# A nanobody against Streptococcus thermophilus str0998, step by step

The starting design was a 121-residue nanobody modelled against a helix and the preceding loop of UPF0223 protein str0998 from Streptococcus thermophilus.

Target sequence: MTKGNYSYPLDPSWSTEEITTVLHFLSQVEKAYESKVDRDQLLEAYKAFKTVVPGKASEKQLDKAFQEASGFSTYQAVRAAKAKEKGFVTLGK

Starting design: EVQLVESGGGLVQPGRSLTLSCAASGFTLPIVLMTWYRQAPGKQRELVAFIINEQIYYADSVKGRFTISRDNAKNSIYLQMNSLRPEDTALYYCAAISRPSPDSTDFETYWGQGTQVTVSS

Computed backbone of the complex, before any changes:
């Protein structure tokens, strides 16, 4: 049921729309590590994600779970995107 | 064609058991998540059970009576329903979340048509 060899850190209290919003953001983070992702698209997805996960503590816990499962950091992806005015985020290696 | 097929529903007496299954077919991309929902007439859709990796979530109303499991090789999830009550009467259906295409960063929710469970005293 999972893509590749890891699970996404989802919360069953979310609606299906909230789940897909979170998954969309995590997919942008995956692309940043696996290839490249548009900086503006990543930040737009992050903004939507924050409407679902507004608290810093909850976001940190989700980032930790995702990094343990996938090896990818949502924090680093967002930080890299914020450091750019335009273009692509590439985090590989 | 993408399909979710629920089965195992029926009419049972209170206190009896049923096992529901939901089988996914036609997905060319990995299914991220499959979830059980139910909807009784005149009520809002209710999450029943949810499994991610090793963690399992149940609605409070079914804890201790229902057990969710999965078979990743068959893209299927199951719901063992014990000690059924009239209040469990509902259309039970599953949802699957997957990408609509390989290049998409969006995810879609796919729904089955459901299997009716009726618990009649």
């Amino acid at each position: 049921m999972t893509k590749g060899n890891y699970s996404y850190p989802l919360d069953p209290s979310w609606s299906t729309e909230e789940i897909t919003t979170v998954l969309h953001f995590l997919s942008q983070v995956e692309k940043a590590y696996e290839s490249k992702v548009d900086r503006d698209q990543l930040l737009e997805a992050y903004k939507a994600f924050k409407t679902v996960v507004p608290g810093k503590a909850s976001e940190k816990q989700l980032d930790k779970a995702f990094q343990e499962a996938s090896g990818f950091s949502t924090y680093q992806a967002v930080r890299a995107a914020k450091a750019k005015e335009k273009g692509f985020v590439t985090l590989g290696k | 064609e993408v399909q979710l097929v629920e089965s195992g529903g029926g009419l049972v007496q209170p206190g009896r058991s049923l096992t529901l299954s939901c089988a996914a077919s036609g997905f060319t991309l990995p299914i991220v998540l499959m979830t059980w929902y139910r909807q009784a007439p005149g009520k809002q859709r209710e999450l029943v059970a949810f499994i991610i990796n090793e963690q399992i979530y149940y609605a409070d109303s079914v804890k201790g009576r229902f057990t969710i499991s999965r078979d990743n090789a068959k893209n299927s999830i199951y719901l063992q329903m014990n000690s059924l009550r009239p209040e469990d009467t509902a259309l039970y259906y599953c949802a699957a979340i997957s990408r609509p295409s390989p290049d998409s960063t969006d995810f879609e929710t796919y729904w089955g048509q459901g299997t009716q469970v009726t618990v009649s005293s």

All structures and binding effects described here were computed, not measured. Residues are numbered sequentially along each chain, not by an antibody scheme.

The nanobody's CDR3 covered the helix. Its I97 lay against target I19, T20 and L23, and its F107 also touched L23. Binder R99, T105 and D106 made polar contacts further along, with target H24, S27, Q28 and E30. At the start of the helix, target T16 sat among binder Y37, T109 and W111. On the loop, target P12 was enclosed by binder L47, F50 and Y57, while target Y8 and L10 met binder V32 and I52, respectively.

## Step 1: F107→W

Binder F107, in CDR3, had touched only target L23. Tryptophan here was predicted to boost binding and was carried forward.

The larger ring lay against target Y8, T20 and L23, with hydrogen bonds to S27 and the L23 backbone, although binder V32 lost its contact with L23. An indole offers a broad nonpolar face plus an NH donor that phenylalanine lacks, which probably suited this partly polar patch.

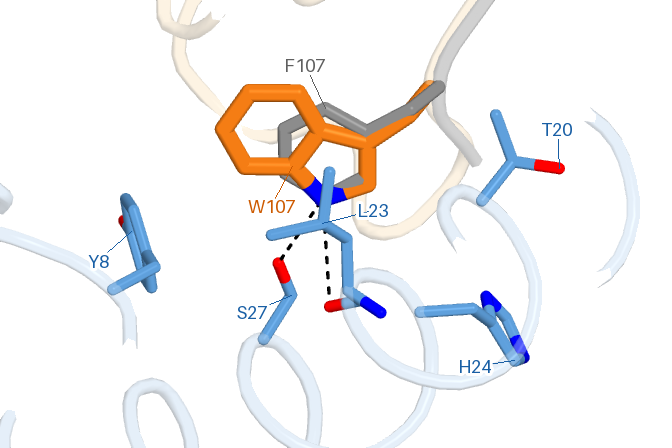
F107→W, with the old side chain in gray, the new one in orange, and target Y8, T20, L23, H24 and S27 in blue. Only one of the repeated predictions is pictured each time, with dashes for its possible hydrogen bonds; the text goes by what most predictions agree on, which may be fewer bonds.

## Step 2: W107→M

Methionine replaced the binder tryptophan that spanned target Y8, T20, L23 and S27. The predicted effect was strongly negative, and W107 stayed.

The complex could not be modelled reliably, so no new contacts could be assigned. A flexible thioether has neither the flat surface nor the donor of an indole, which may explain the loss.

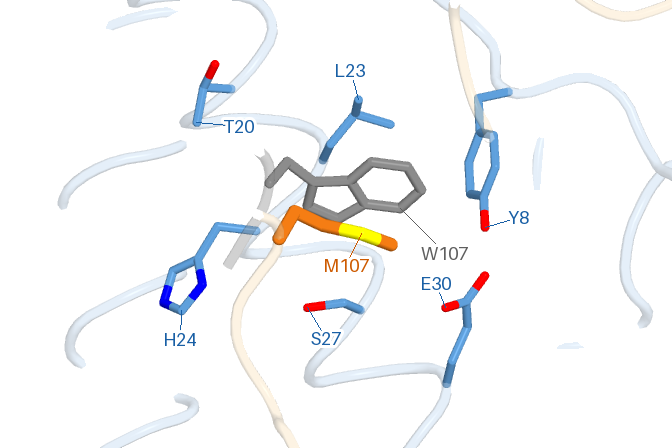
W107→M, shown with target Y8, T20, L23, H24, S27 and E30.

## Step 3: D106→E/W107→F

Binder D106 had hydrogen-bonded to target H24, next to W107 in its site around target L23. Lengthening the acid and restoring phenylalanine was predicted to diminish binding sharply, and neither change was kept.

The nanobody's placement was uncertain. Removal of the indole was a plausible cause, though this step did not separate the two substitutions.

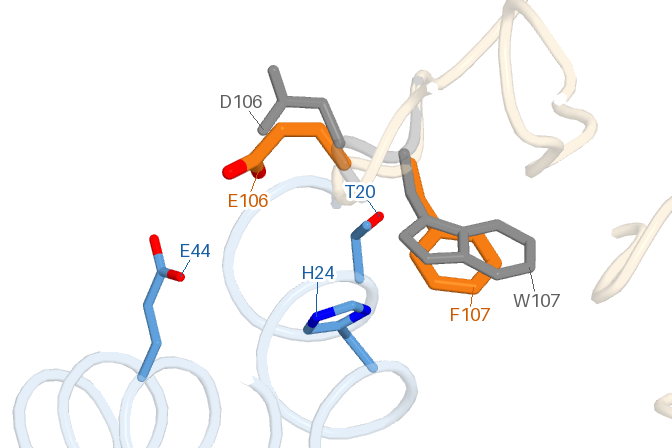
D106→E/W107→F, with the old binder laid onto the new pose near target T20, H24 and E44.

## Step 4: T109→Y

Late in CDR3, binder T109 rested against target T16. With tyrosine in its place, predicted binding was about the same, so threonine remained.

The ring reached target T20 as well as T16. Meanwhile, binder I97 gave up target I19 and T20 for L23, so the added packing may have been offset by rearrangement nearby.

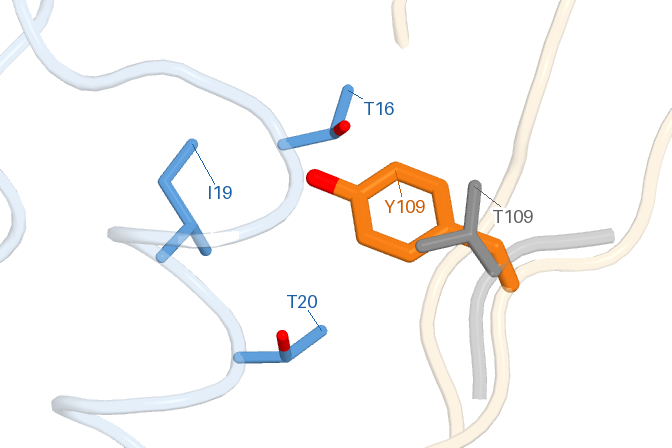
T109→Y beside target T16, I19 and T20.

## Step 5: W107→F/T109→D

This pair shrank the binder ring that contacted target Y8, T20, L23 and S27, and replaced the threonine on target T16 with an acid. It underperformed by a wide margin in silico and was dropped.

No dependable binding geometry emerged. As in steps 2 and 3, W107 had been removed, making it the likelier cause and leaving the aspartate's own effect unknown.

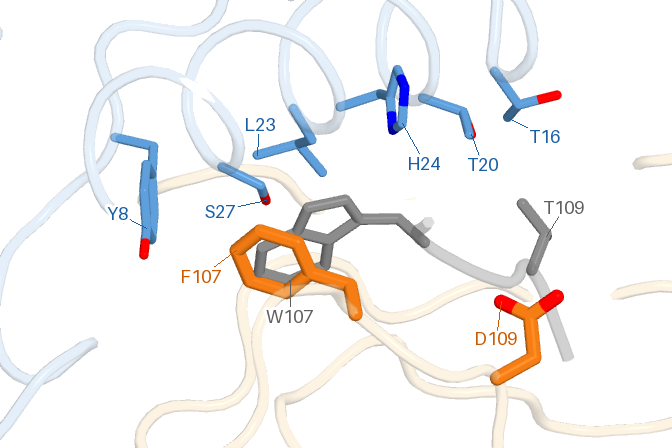
W107→F/T109→D, shown with target Y8, T16, T20, L23, H24 and S27.

## Step 6: I52→Q/D106→E

Binder I52, in CDR2, had leaned on target L10, and binder D106 had bonded to target H24. The variant was predicted to bind more tightly and became the best design so far.

Q52 lay along target S7 and Y8 and hydrogen-bonded to the Y8 backbone. E106 only grazed H24, and a backbone hydrogen bond between binder D103 and target K31 disappeared. Loops often leave backbone groups free to pair with an amide, so glutamine seemed the likelier contributor, although it was not tested alone.

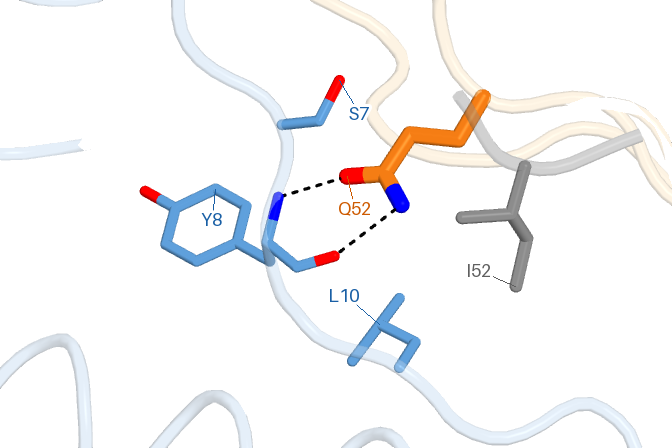
I52→Q beside target S7, Y8 and L10.

## Step 7: L33→M/S101→Y

In CDR1, binder L33 touched target I19, whereas S101 in CDR3 had no consistent partner. Together the substitutions were expected to enhance affinity slightly, and both were retained.

M33 still met I19, and Y101 made no lasting contact with the target. Flexible methionine may have fitted I19 a little better, but the contacts did not explain the gain.

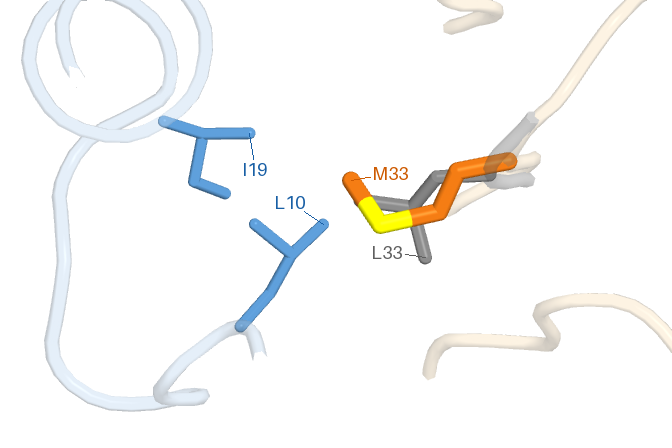
L33→M near target L10 and I19.

## Step 8: Q52→I/R99→P

Binder Q52 held the backbone of target Y8, and binder R99 formed a salt bridge with target E30. Replacing both gave a design predicted to bind far more weakly, which was set aside.

I52 returned to target L10, while P99 had no stable contact. Binder N53 also lost its hydrogen bond to target S7, and binder L47 left target P12. Neither new side chain can hydrogen-bond, so lost polar pairing was a reasonable explanation, though the share of each position was unresolved.

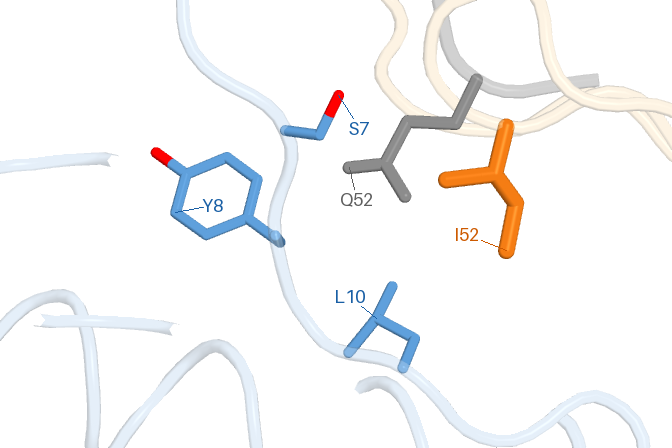
Q52→I, shown with target S7, Y8 and L10.

## Step 9: T105→L/W107→N

Binder T105 hydrogen-bonded to target H24 and Q28 and lay against S27 and K31, while binder W107 occupied the patch around target L23. The predicted effect of changing both was large and negative, leaving the best design so far unchanged.

The modelled pose was too uncertain to interpret. Leucine lacks threonine's hydroxyl, and asparagine keeps an NH donor but little packing surface, so either could have contributed.

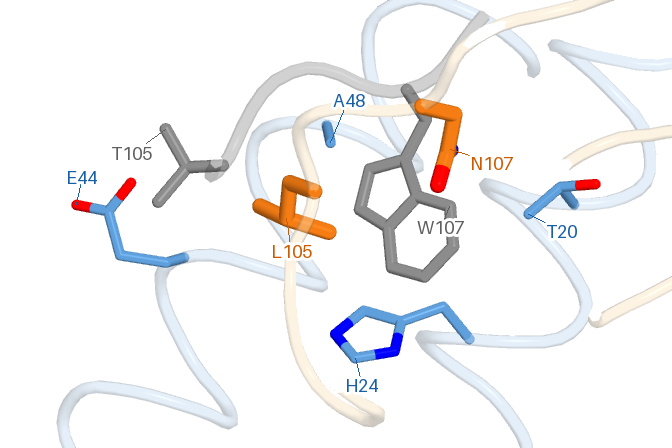
T105→L/W107→N, with the old binder laid onto the new pose near target T20, H24, E44 and A48.

## Step 10: Q52→I/W107→F

Both binder positions reverted to their starting residues, from a glutamine bonded to target Y8 and a tryptophan bonded to target L23 and S27. This was expected to reduce affinity greatly, and it was not kept.

I52 touched target Y8 and L10, and F107 touched target L23, H24 and S27, but their predecessors' hydrogen bonds were gone. So was the bond from binder N53 to target S7. Nonpolar contact alone apparently could not replace packing combined with hydrogen bonding.

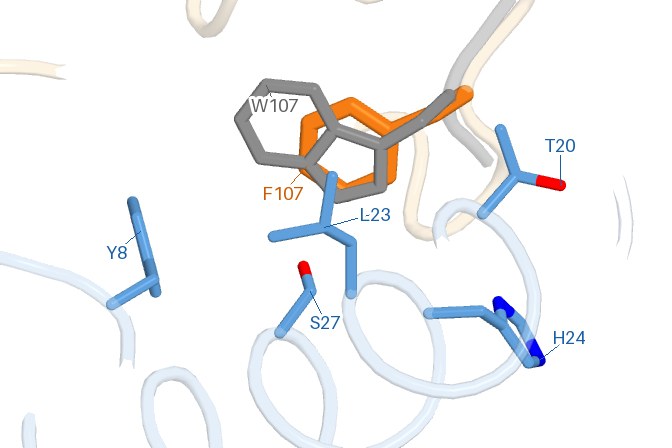
W107→F among target Y8, T20, L23, H24 and S27.

## Step 11: N53→G/R99→P

Binder N53, in CDR2, had a hydrogen bond to target S7, and binder R99 paired with target E30. The variant performed about equally in silico and was not adopted.

G53 scarcely reached S7 and the salt bridge vanished, while binder F50 gained target L10. Unless glycine compensated for proline, both old interactions were dispensable. That pointed to Q52→I as the likelier source of the drop in step 8.

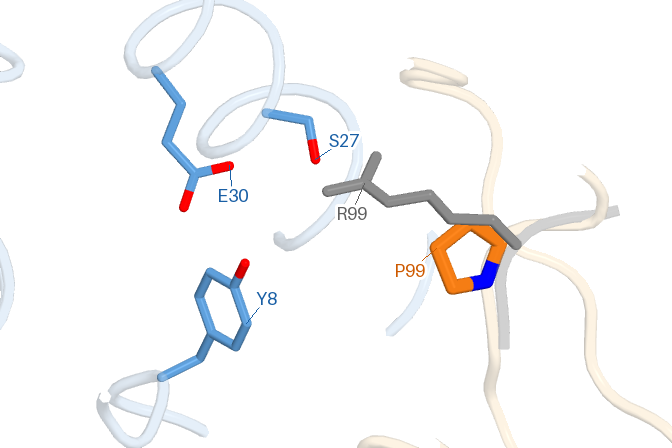
R99→P, shown with target Y8, S27 and E30.

## Step 12: Y57→I

The ring of binder Y57, in CDR2, sat against target P12. Isoleucine left predicted binding essentially unchanged, and tyrosine stayed.

I57 kept the P12 contact, although binder L47 lost it, and binder Q52 shifted its packing from target S7 and Y8 to L10. The proline seemed to accept an aliphatic neighbour as readily as an aromatic one.

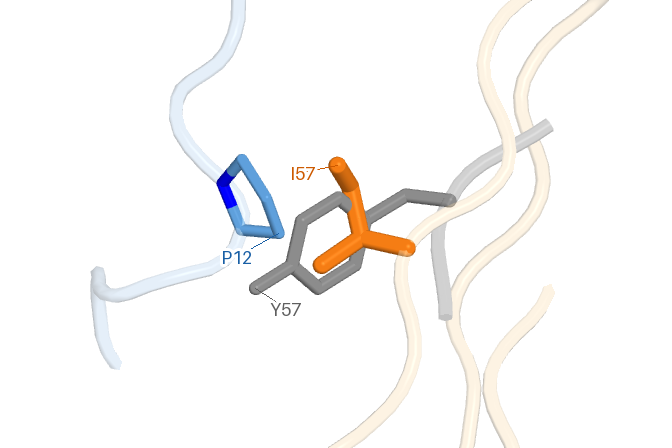
Y57→I beside target P12.

## Step 13: N53→L/I97→Y

Binder N53 bonded to target S7, and binder I97 rested on target I19 and T20. The pair was predicted to diminish binding slightly and was discarded.

L53 traded the hydrogen bond for contact with target Y6, and Y97 spread over target T16, I19, T20 and L23. Binder T105 lost target K31. Broader coverage brought no net benefit, perhaps because the bulky ring nudged CDR3 out of position.

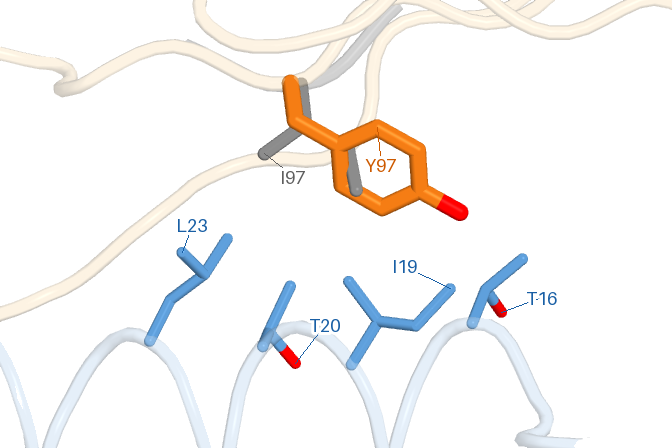
I97→Y against target T16, I19, T20 and L23.

## Step 14: D103→G/T109→P

Within CDR3, binder D103 only brushed target K31, and binder T109 contacted target T16. The new design was predicted to bind more weakly, so both original residues remained.

G103 and P109 made much the same contacts as before. Elsewhere, binder M33 lost target I19, binder L47 lost target P12, and binder Y37 switched from packing to hydrogen bonding at T16. Glycine loosens a backbone and proline constrains it, so an altered loop may have changed how the nanobody sat.

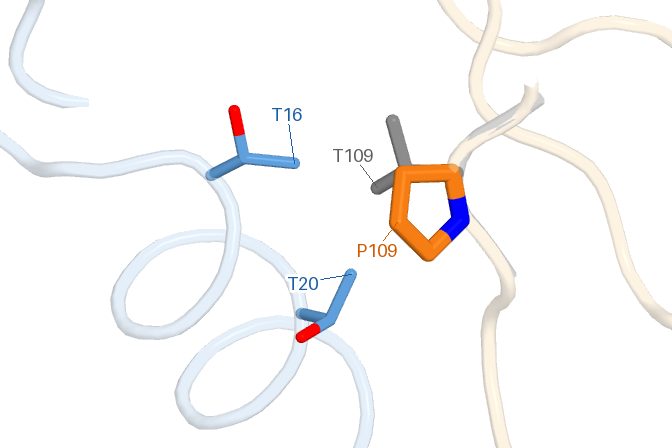
T109→P near target T16 and T20.

## Step 15: Y57→F

This substitution removed the hydroxyl from the binder ring on target P12. Its predicted effect was roughly neutral, and it was not carried forward.

F57 still lay on P12. Hydrogen bonds appeared near the target's N terminus, while binder T105 lost side-chain bonds to target H24 and Q28. Together with step 12, this suggested that position 57 mainly supplied nonpolar surface.

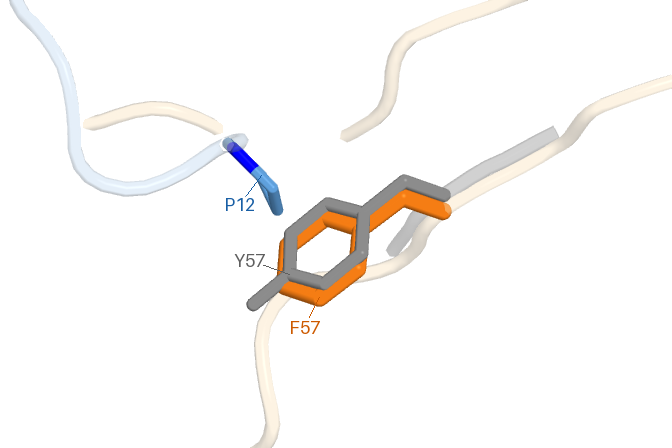
Y57→F, shown with target P12.

## Step 16: P100→V/T109→D

Binder P100, in CDR3, had no persistent target contact, and binder T109 lay against target T16. The variant slightly outperformed the best design so far in silico, and both substitutions were kept.

D109 stayed against T16 and added a hydrogen bond to it, while V100 found no regular partner. Binder F50, I97 and R99 gained contacts with target L10, T16 and Y8, respectively. A carboxylate is a good acceptor for a threonine, and removing proline may have let CDR3 settle, but neither effect was isolated.

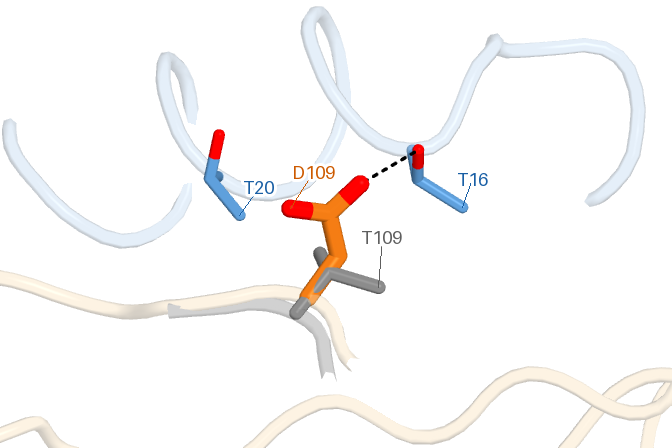
T109→D beside target T16 and T20.

## The final design: L33→M/I52→Q/P100→V/S101→Y/D106→E/F107→W/T109→D

The design from step 16 was the best overall. It was predicted to bind far more tightly than the start, and its interface was modelled with confidence.

Final sequence: EVQLVESGGGLVQPGRSLTLSCAASGFTLPIVMMTWYRQAPGKQRELVAFIQNEQIYYADSVKGRFTISRDNAKNSIYLQMNSLRPEDTALYYCAAISRVYPDSTEWEDYWGQGTQVTVSS

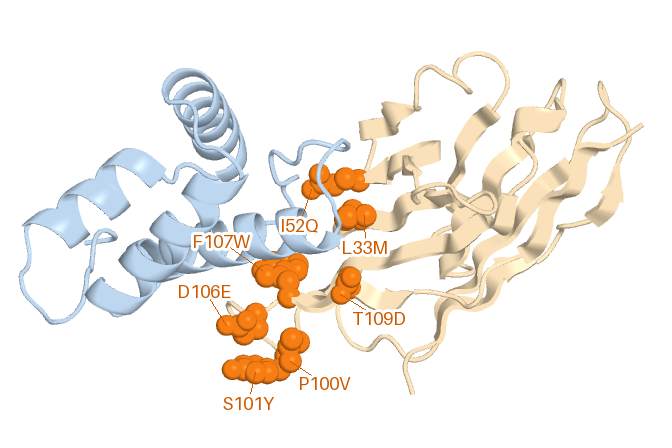
The whole final complex, with the target in pale blue, the binder in pale orange and the side chains that differ from the start as orange spheres.

## What this target wants from a binder

The predictions favored side chains that both packed and hydrogen-bonded. The clearest was tryptophan at binder position 107, against target Y8, T20, L23 and S27. Next came glutamine at binder 52, paired with the target's Y8 backbone, although its support came only from paired substitutions.

Around these, the favored designs kept nonpolar binder residues at 47, 50 and 57 on target P12, with tyrosine, phenylalanine and isoleucine comparable at 57. They also had aliphatic side chains at binder 33 and 97 on target I19, and threonine at binder 105 near target H24 and Q28. Binder 109 accepted threonine, tyrosine or aspartate against target T16, with aspartate part of a slight gain. The salt bridge to target E30 appeared optional.

The predictions argued most strongly against replacing binder W107 or returning Q52 to isoleucine. They also disfavored glycine at binder 103 combined with proline at 109 and, mildly, leucine at 53 combined with tyrosine at 97. Touching more of the target was not by itself enough to improve predicted binding.